The target is a bleomycin resistance protein from Azospirillaceae.

Target sequence: MTLAPDGGPDIGLRSPKFFPLLRYEDTAAAVDWLCAAFGLTRHHVITDERGRVVHAQLKLGDALLMLGPDNPVDRYGMHSPRVLNGLNQGVWVALGGVDAHHARARAAGADILTDPHDTGHGTREYVARDLEGHVWIFGDYWGEP

Starting binder sequence: MKEKIKRKKFYAYINDEDDGKEKKYEIIITNENGKLTLEAIDADAEEIERKLGGSLPLVYDYFFGKQ

Here is the predicted structure of the unmutated complex.
Amino acid sequence: MTLAPDGGPDIGLRSPKFFPLLRYEDTAAAVDWLCAAFGLTRHHVITDERGRVVHAQLKLGDALLMLGPDNPVDRYGMHSPRVLNGLNQGVWVALGGVDAHHARARAAGADILTDPHDTGHGTREYVARDLEGHVWIFGDYWGEP
Amino acid sequence: MKEKIKRKKFYAYINDEDDGKEKKYEIIITNENGKLTLEAIDADAEEIERKLGGSLPLVYDYFFGKQ
């Protein structure tokens, strides 16, 4: 355990430490699609009385993704790429079965931006847009030296 | 501008990690002039608040906007 950080206060670090939070215009469709295309599983789904999804959490192994609806008055300024006509971040996902994962995503209708390929750094990856244009990179780089 | 008590009902579908079983909870939140309280039907409200955790501020924003 070498997670003694910069001498600041003990913030109780455990893994994992980052959970992306994404916005979608159709969050219910996004929950279904991300599970089908990327192999995520449901952790919680919260709906209003009409069945509209107001917030969801999906898992991939120990990792957690948060997602919710695009709201024009979002207090944090977070929006779907459909609303922005662009995006300000991507999600990089470490996993070992890159080609099999790609095949699943393609079969579910993911927009494959870059086919699975060997990088110049000894890893393999592919790039896809999800149903609303968030960009995902799936590869077997695990953050090691 | 009138001060009001606002109540919203929502459903939380939570998957139990031990058995994979999804359970649906019926939850009511009340906003009384910025004071937020949560009630759960047939469940312990404190347990539900713990299970939902960091999702709750986003849910409150959805239903009430700026709290």
């Amino acid at each position: 355990m070498t997670l003694a950080p910069d001498g600041g206060p003990d913030i109780g670090l455990r893994s994992p430490k980052f959970f992306p939070l994404l916005r979608y215009e159709d969050t219910a469709a996004a929950v279904d699609w991300l599970c089908a295309a990327f192999g995520l599983t449901r952790h919680h789904v919260i709906t209003d009385e009409r069945g509209r999804v107001v917030h969801a959490q999906l898992k991939l192994g120990d990792a957690l993704l948060m997602l919710g609806p695009d709201n024009p008055v979002d207090r944090y300024g977070m929006h779907s790429p459909r609303v922005l006509n662009g995006l300000n971040q991507g999600v990089w996902v470490a996993l070992g079965g890159v080609d099999a994962h790609h095949a699943r995503a393609r079969a579910a209708g993911a927009d494959i931006l870059t086919d699975p390929h060997d990088t110049g750094h000894g890893t393999r990856e592919y790039v896809a847009r999800d149903l609303e244009g968030h960009v995902w990179i799936f590869g077997d780089y695990w953050g090691e030296p | 501008m009138k001060e009001k008590i606002k109540r919203k009902k929502f459903y939380a579908y939570i998957n139990d990690e031990d058995d994979g079983k999804e359970k649906k909870y019926e939850i009511i939140i009340t906003n009384e002039n910025g004071k937020l309280t949560l009630e759960a039907i047939d469940a312990d409200a404190e347990e539900i608040e713990r299970k939902l955790g960091g999702s709750l501020p986003l849910v409150y924003d959805y239903f009430f906007g700026k709290q």

All structures and binding outcomes here are computed predictions, and none has been measured in an experiment.

Problem: The starting binder is the first template, the best design so far. Is its Phe63Tyr variant, altered in the second helix, worth pursuing for predicted binding?

Solution: Not for binding, which is predicted to be about the same, so the template stays. Phe63 rests against target Asp48, whereas tyrosine only grazes target Thr47, Asp48 and Val54. The added hydroxyl finds no evident partner.

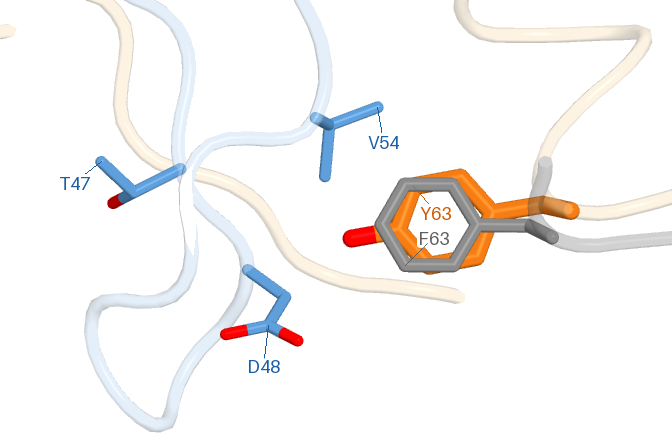
Phe63Tyr near target Thr47, Asp48 and Val54, with the old side chain gray, the new one orange and target residues blue. Each close-up shows one of several predicted models, with close polar atoms joined by dashes; some don't hold up in repeat predictions, and the text doesn't count them.

Problem: What is the predicted effect on binding of Tyr11Leu, in the binder's first strand?

Solution: Neutral, and the template is unchanged. Leucine keeps the backbone hydrogen bond to target Thr47 but gives up tyrosine's contact with target Glu49. Binder Lys9 also loses its salt bridge to Glu49. The backbone pairing, which needs no particular side chain, may be enough here.

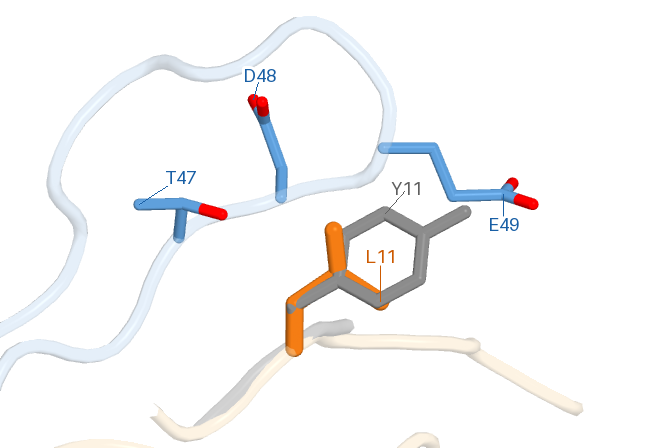
Tyr11Leu with target Thr47, Asp48 and Glu49.

Problem: Does Asn15Trp, further along the first strand, reduce the binder's modelled hold on the target?

Solution: No, the modelled hold becomes firmer, and this design becomes the template. Asn15 lies against target Arg42 and forms a backbone hydrogen bond with target His43. Tryptophan keeps that bond and shifts its packing to His43. Its broad indole ring plausibly covers this part of the target strand better than a small amide can.

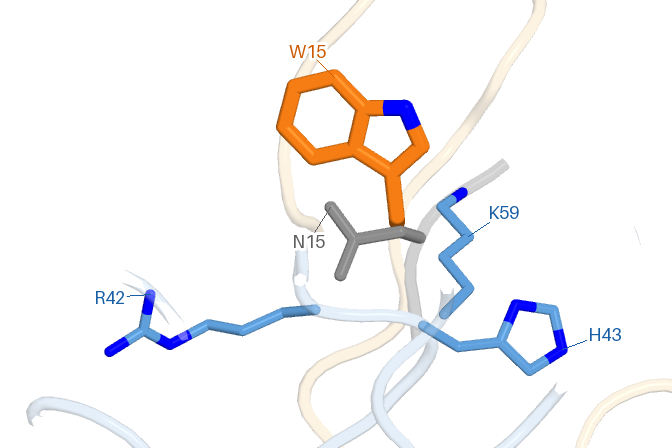
Asn15Trp with target Arg42, His43 and Lys59.

Problem: Comment on whether Asp61Val, in the binder's second helix, favours or disfavours predicted binding.

Solution: It disfavours predicted binding and is set aside. Asp61 forms a salt bridge with target Arg75, which the uncharged valine merely brushes. Binder Tyr62 and Phe63 also lose contact with target Val54 and Asp48, respectively, although binder Phe10 gains target Thr47 and Val54. The charge pair probably helps secure this end of the helix.

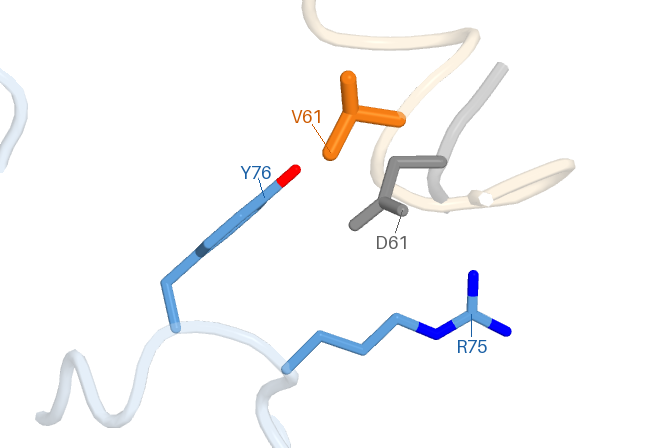
Asp61Val with target Arg75 and Tyr76.

Problem: Is Gly54Pro, in the loop between the binder's helices, expected to weaken or strengthen its grip?

Solution: Neither. The expected grip is essentially unchanged, and the template stands. Glycine only skims target Gln57, while proline settles against target Met66. Binder Trp15 gains contact with target Arg42, but binder Glu17 loses its salt bridge to target Lys59. These gains and losses may cancel.

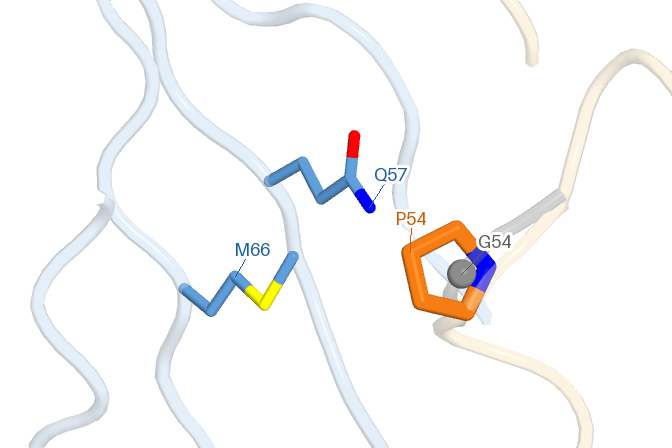
Gly54Pro with target Gln57 and Met66.

Problem: Is Ser55Trp, at the start of the binder's second helix, bad news for predicted binding?

Solution: Yes, predicted binding suffers, so serine stays. Ser55 hydrogen-bonds to target His44, His55 and Gln57. Tryptophan presses against those residues and target Ile46 but makes none of the bonds. Binder Leu52 and Leu58 also lose contact with target His44 and His55, respectively. This polar site seems to suit a small hydroxyl better than a bulky ring.

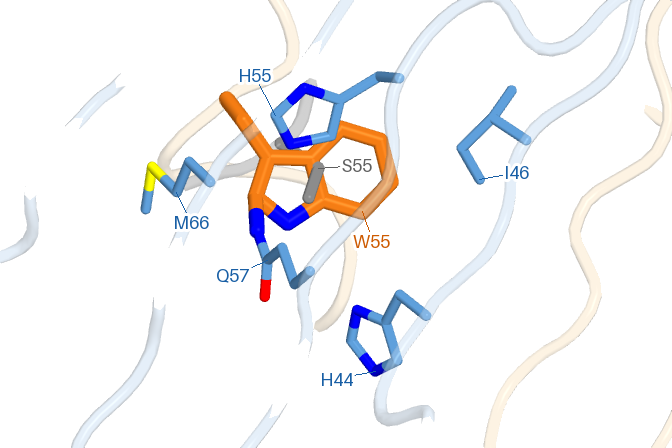
Ser55Trp with target His44, Ile46, His55, Gln57 and Met66.

Problem: Is the Tyr62Leu variant, altered in the binder's second helix, worth pursuing for predicted binding?

Solution: No, it is predicted to bind worse and is dropped. Tyr62 spans target Val54 and Pro69, whereas leucine reaches only Val54. Neighbouring binder Phe63 also comes away from target Asp48. The longer, flat aromatic side chain probably fits this surface better and may help seat its neighbour.

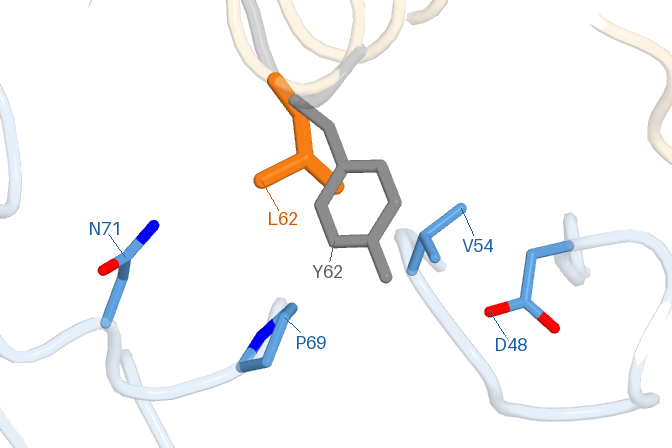
Tyr62Leu with target Asp48, Val54, Pro69 and Asn71.

Problem: What is the predicted effect on binding of Glu22Gln, in the binder's second strand?

Solution: Negative, so the template keeps glutamate. Glu22 has only a glancing contact with target Arg42, and glutamine is similarly marginal against target Arg42, His43 and Val45. The salt bridge from binder Glu17 to target Lys59 disappears, but that also happens with the neutral Gly54Pro. A likelier cause is the loss of negative charge near Arg42.

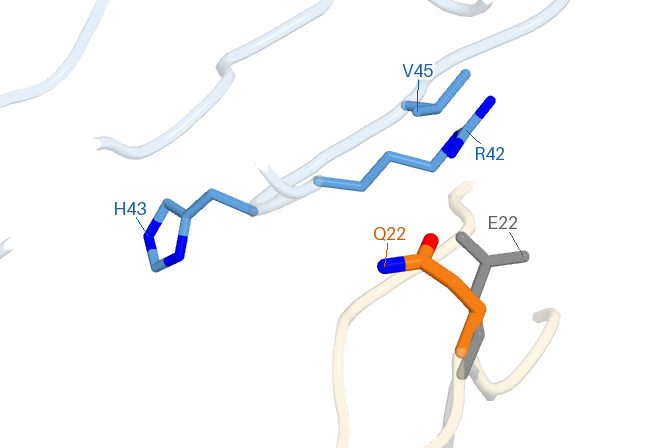
Glu22Gln with target Arg42, His43 and Val45.

Problem: Does Leu52Glu, in the binder's first helix, reduce its modelled hold on the target?

Solution: Yes, the modelled hold is greatly reduced, and the design is discarded. Leu52 nestles against target His44 and Ile46, while glutamate retains only Ile46. Binder Ser55 loses its hydrogen bonds to target His44 and His55, and binder Glu17 its salt bridge to target Lys59. Placing a carboxylate against hydrophobic Ile46 is probably costly, and it appears to unsettle the polar network next door.

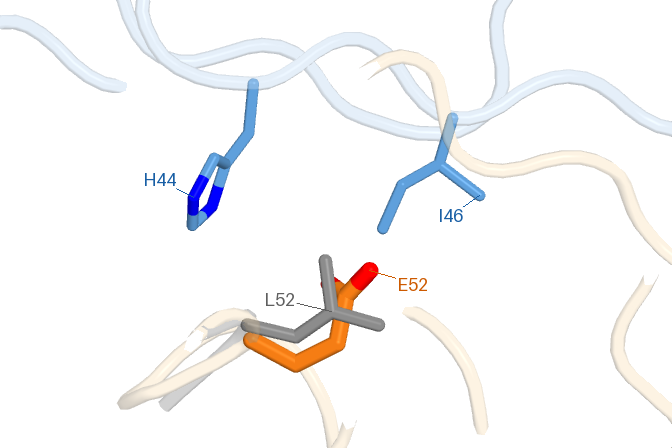
Leu52Glu with target His44 and Ile46.

Problem: Comment on whether Tyr11Met, in the binder's first strand, favours or disfavours predicted binding.

Solution: It disfavours predicted binding, so tyrosine remains. Methionine preserves the backbone hydrogen bond to target Thr47 and loses the contact with target Glu49. Leucine does the same on the earlier template with no clear penalty, so the contacts do not explain the difference.

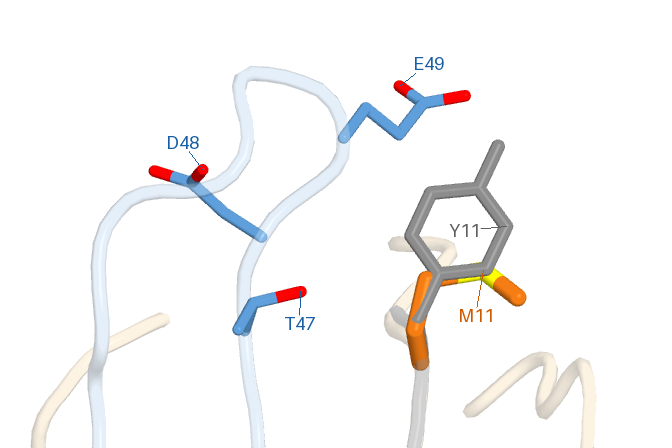
Tyr11Met with target Thr47, Asp48 and Glu49.

Problem: Is Ser55Leu, in the binder's second helix, expected to weaken or strengthen its grip?

Solution: It is expected to weaken it, and the template is retained. Leucine trades serine's hydrogen bonds to target His44, His55 and Gln57 for packing against target Ile46, His55 and Gln57. Binder Leu58 loses target Leu21, while binder Trp15 gains target Arg42 and Val45. As with tryptophan, added bulk seems a poor exchange for the hydrogen bonds.

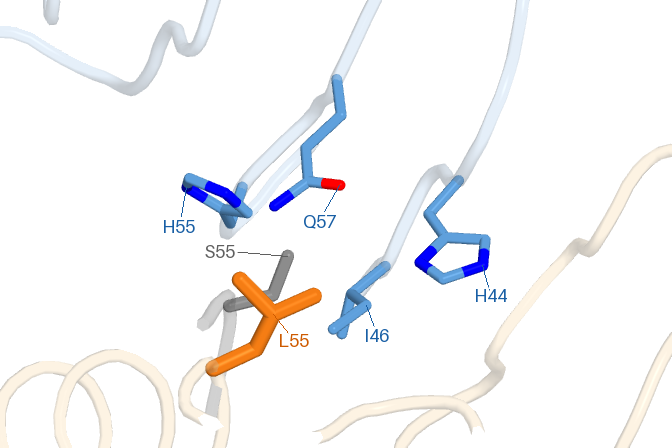
Ser55Leu with target His44, Ile46, His55 and Gln57.

Problem: Is Leu58Ile, in the binder's second helix, bad news for predicted binding?

Solution: No, it is good news: predicted binding rises, and this design, which also carries Trp15, becomes the template. Leucine contacts target Leu21 and His55, while isoleucine keeps only His55. Binder Tyr62 also loses target Pro69. The differently branched side chain may fit better beside His55, but the contacts alone do not account for the gain.

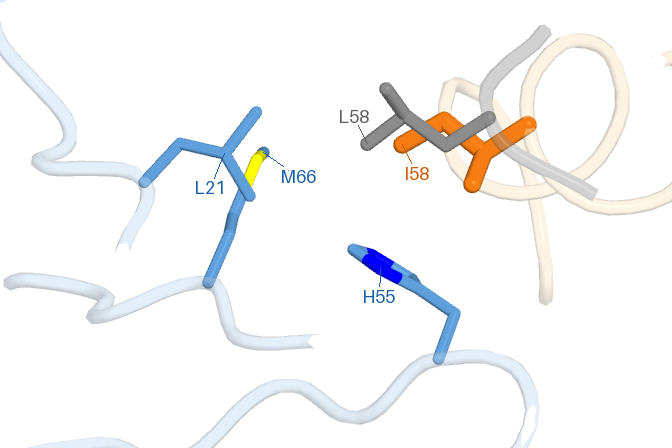
Leu58Ile with target Leu21, His55 and Met66.

Problem: On this template, is Phe63Tyr in the binder's second helix worth pursuing for predicted binding?

Solution: Not for binding, which again is predicted to be about the same, so phenylalanine stays. Phe63 leans on target Asp48, but tyrosine makes no lasting contact. Binder Phe10 gains target Thr47 and Val54, and binder Glu22 forms a salt bridge with target Arg42. Meanwhile binder Lys9 loses its bridge to target Glu49, and binder Tyr62 its hydrogen bond to Asp48. The rearrangements seem to balance.

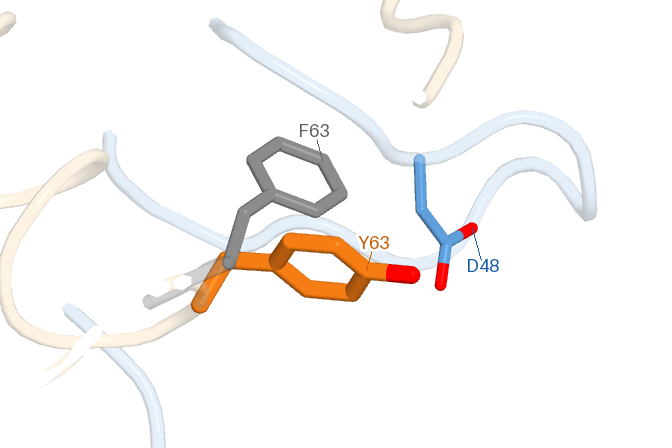
Phe63Tyr with target Asp48.

Problem: What is the predicted effect on binding of Lys6Arg, early in the binder's first strand?

Solution: Neutral, and the template is unchanged. Neither side chain engages the target consistently, and both are positively charged. Binder Ser55 loses its hydrogen bond to target His55 without an evident cost, which suggests that this bond alone is not decisive.

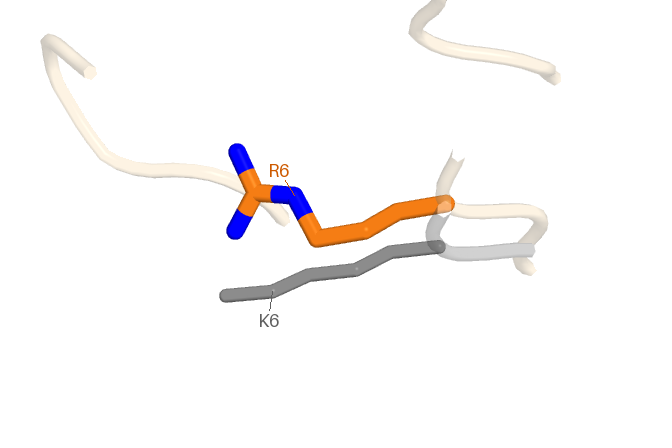
Lys6Arg, with no target residue close enough to be drawn.

Problem: Does Pro57Ser, in the binder's second helix, reduce its modelled hold on the target?

Solution: No, the modelled hold is essentially unaffected, and proline is kept. Neither residue maintains contact with the target, which probably explains the tolerance. Binder Tyr62 gains packing against target Asp48, to no clear benefit.

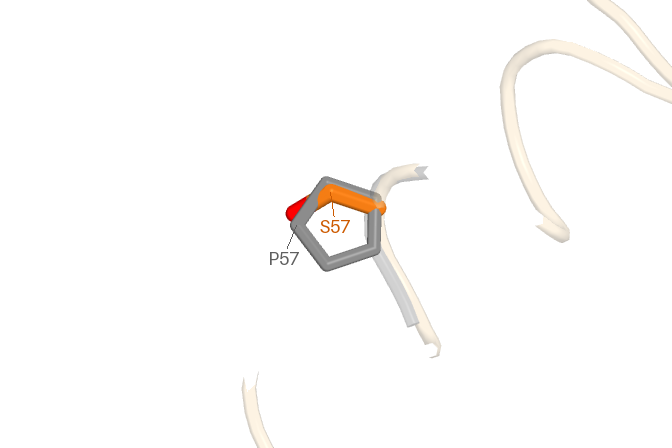
Pro57Ser, with no target residue close enough to be drawn.

Problem: Comment on whether Ala12Ile, in the binder's first strand, favours or disfavours predicted binding.

Solution: It disfavours predicted binding and is not carried forward. Alanine lightly brushes target Val45 and Ile46, whereas isoleucine sits against target His44 and Ile46. Binder Ile14 and Leu52 both lose their contact with His44, although binder Trp15 gains target Arg42, His44 and Val45. The larger side chain seems to crowd out neighbours that already fill this space well.

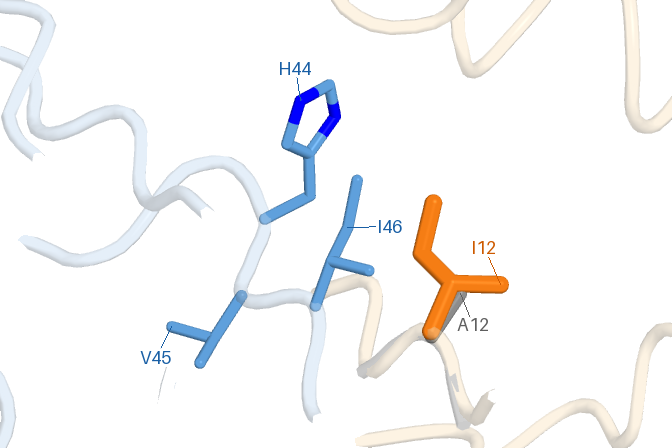
Ala12Ile with target His44, Val45 and Ile46.

The best design overall carries Asn15Trp and Leu58Ile. It is predicted to bind better than the starting binder, and its interface is modelled with confidence.

Final binder sequence: MKEKIKRKKFYAYIWDEDDGKEKKYEIIITNENGKLTLEAIDADAEEIERKLGGSLPIVYDYFFGKQ

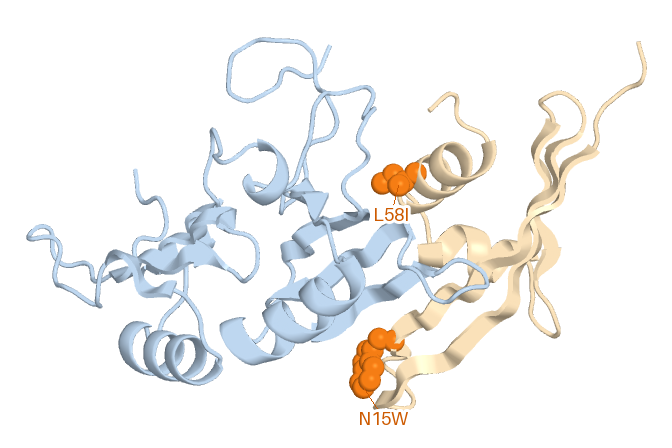
The whole final complex, with the target pale blue, the binder pale orange and the side chains that differ from the start as orange spheres.

The predictions favour a binder that pairs a strand with the target's, through backbone hydrogen bonds from binder positions 11, 13 and 15 to target Thr47, Val45 and His43. Along that strand, they prefer tryptophan to asparagine at 15, a small residue at 12, and tyrosine to methionine at 11, where leucine is also tolerated.

Binder Phe10, Ile14, Leu52 and Val59 cover target His44 and Ile46 with hydrophobic side chains, though of these only Leu52 is varied. Beside them, the predictions favour a small hydrogen-bonding serine at 55 for target His44, His55 and Gln57, isoleucine at 58 against target His55, and tyrosine at 62 against target Val54. They also favour acidic residues at binder positions 61 and 22, near target Arg75 and Arg42. Binder positions 6, 54, 57 and 63 tolerate the substitutions tried.

Above all, the predictions argue against glutamate at binder position 52. They also discourage bulk at 12 or 55, leucine at 62, and removing the charge at 22 or 61, even when a substitution brings new contacts with the target.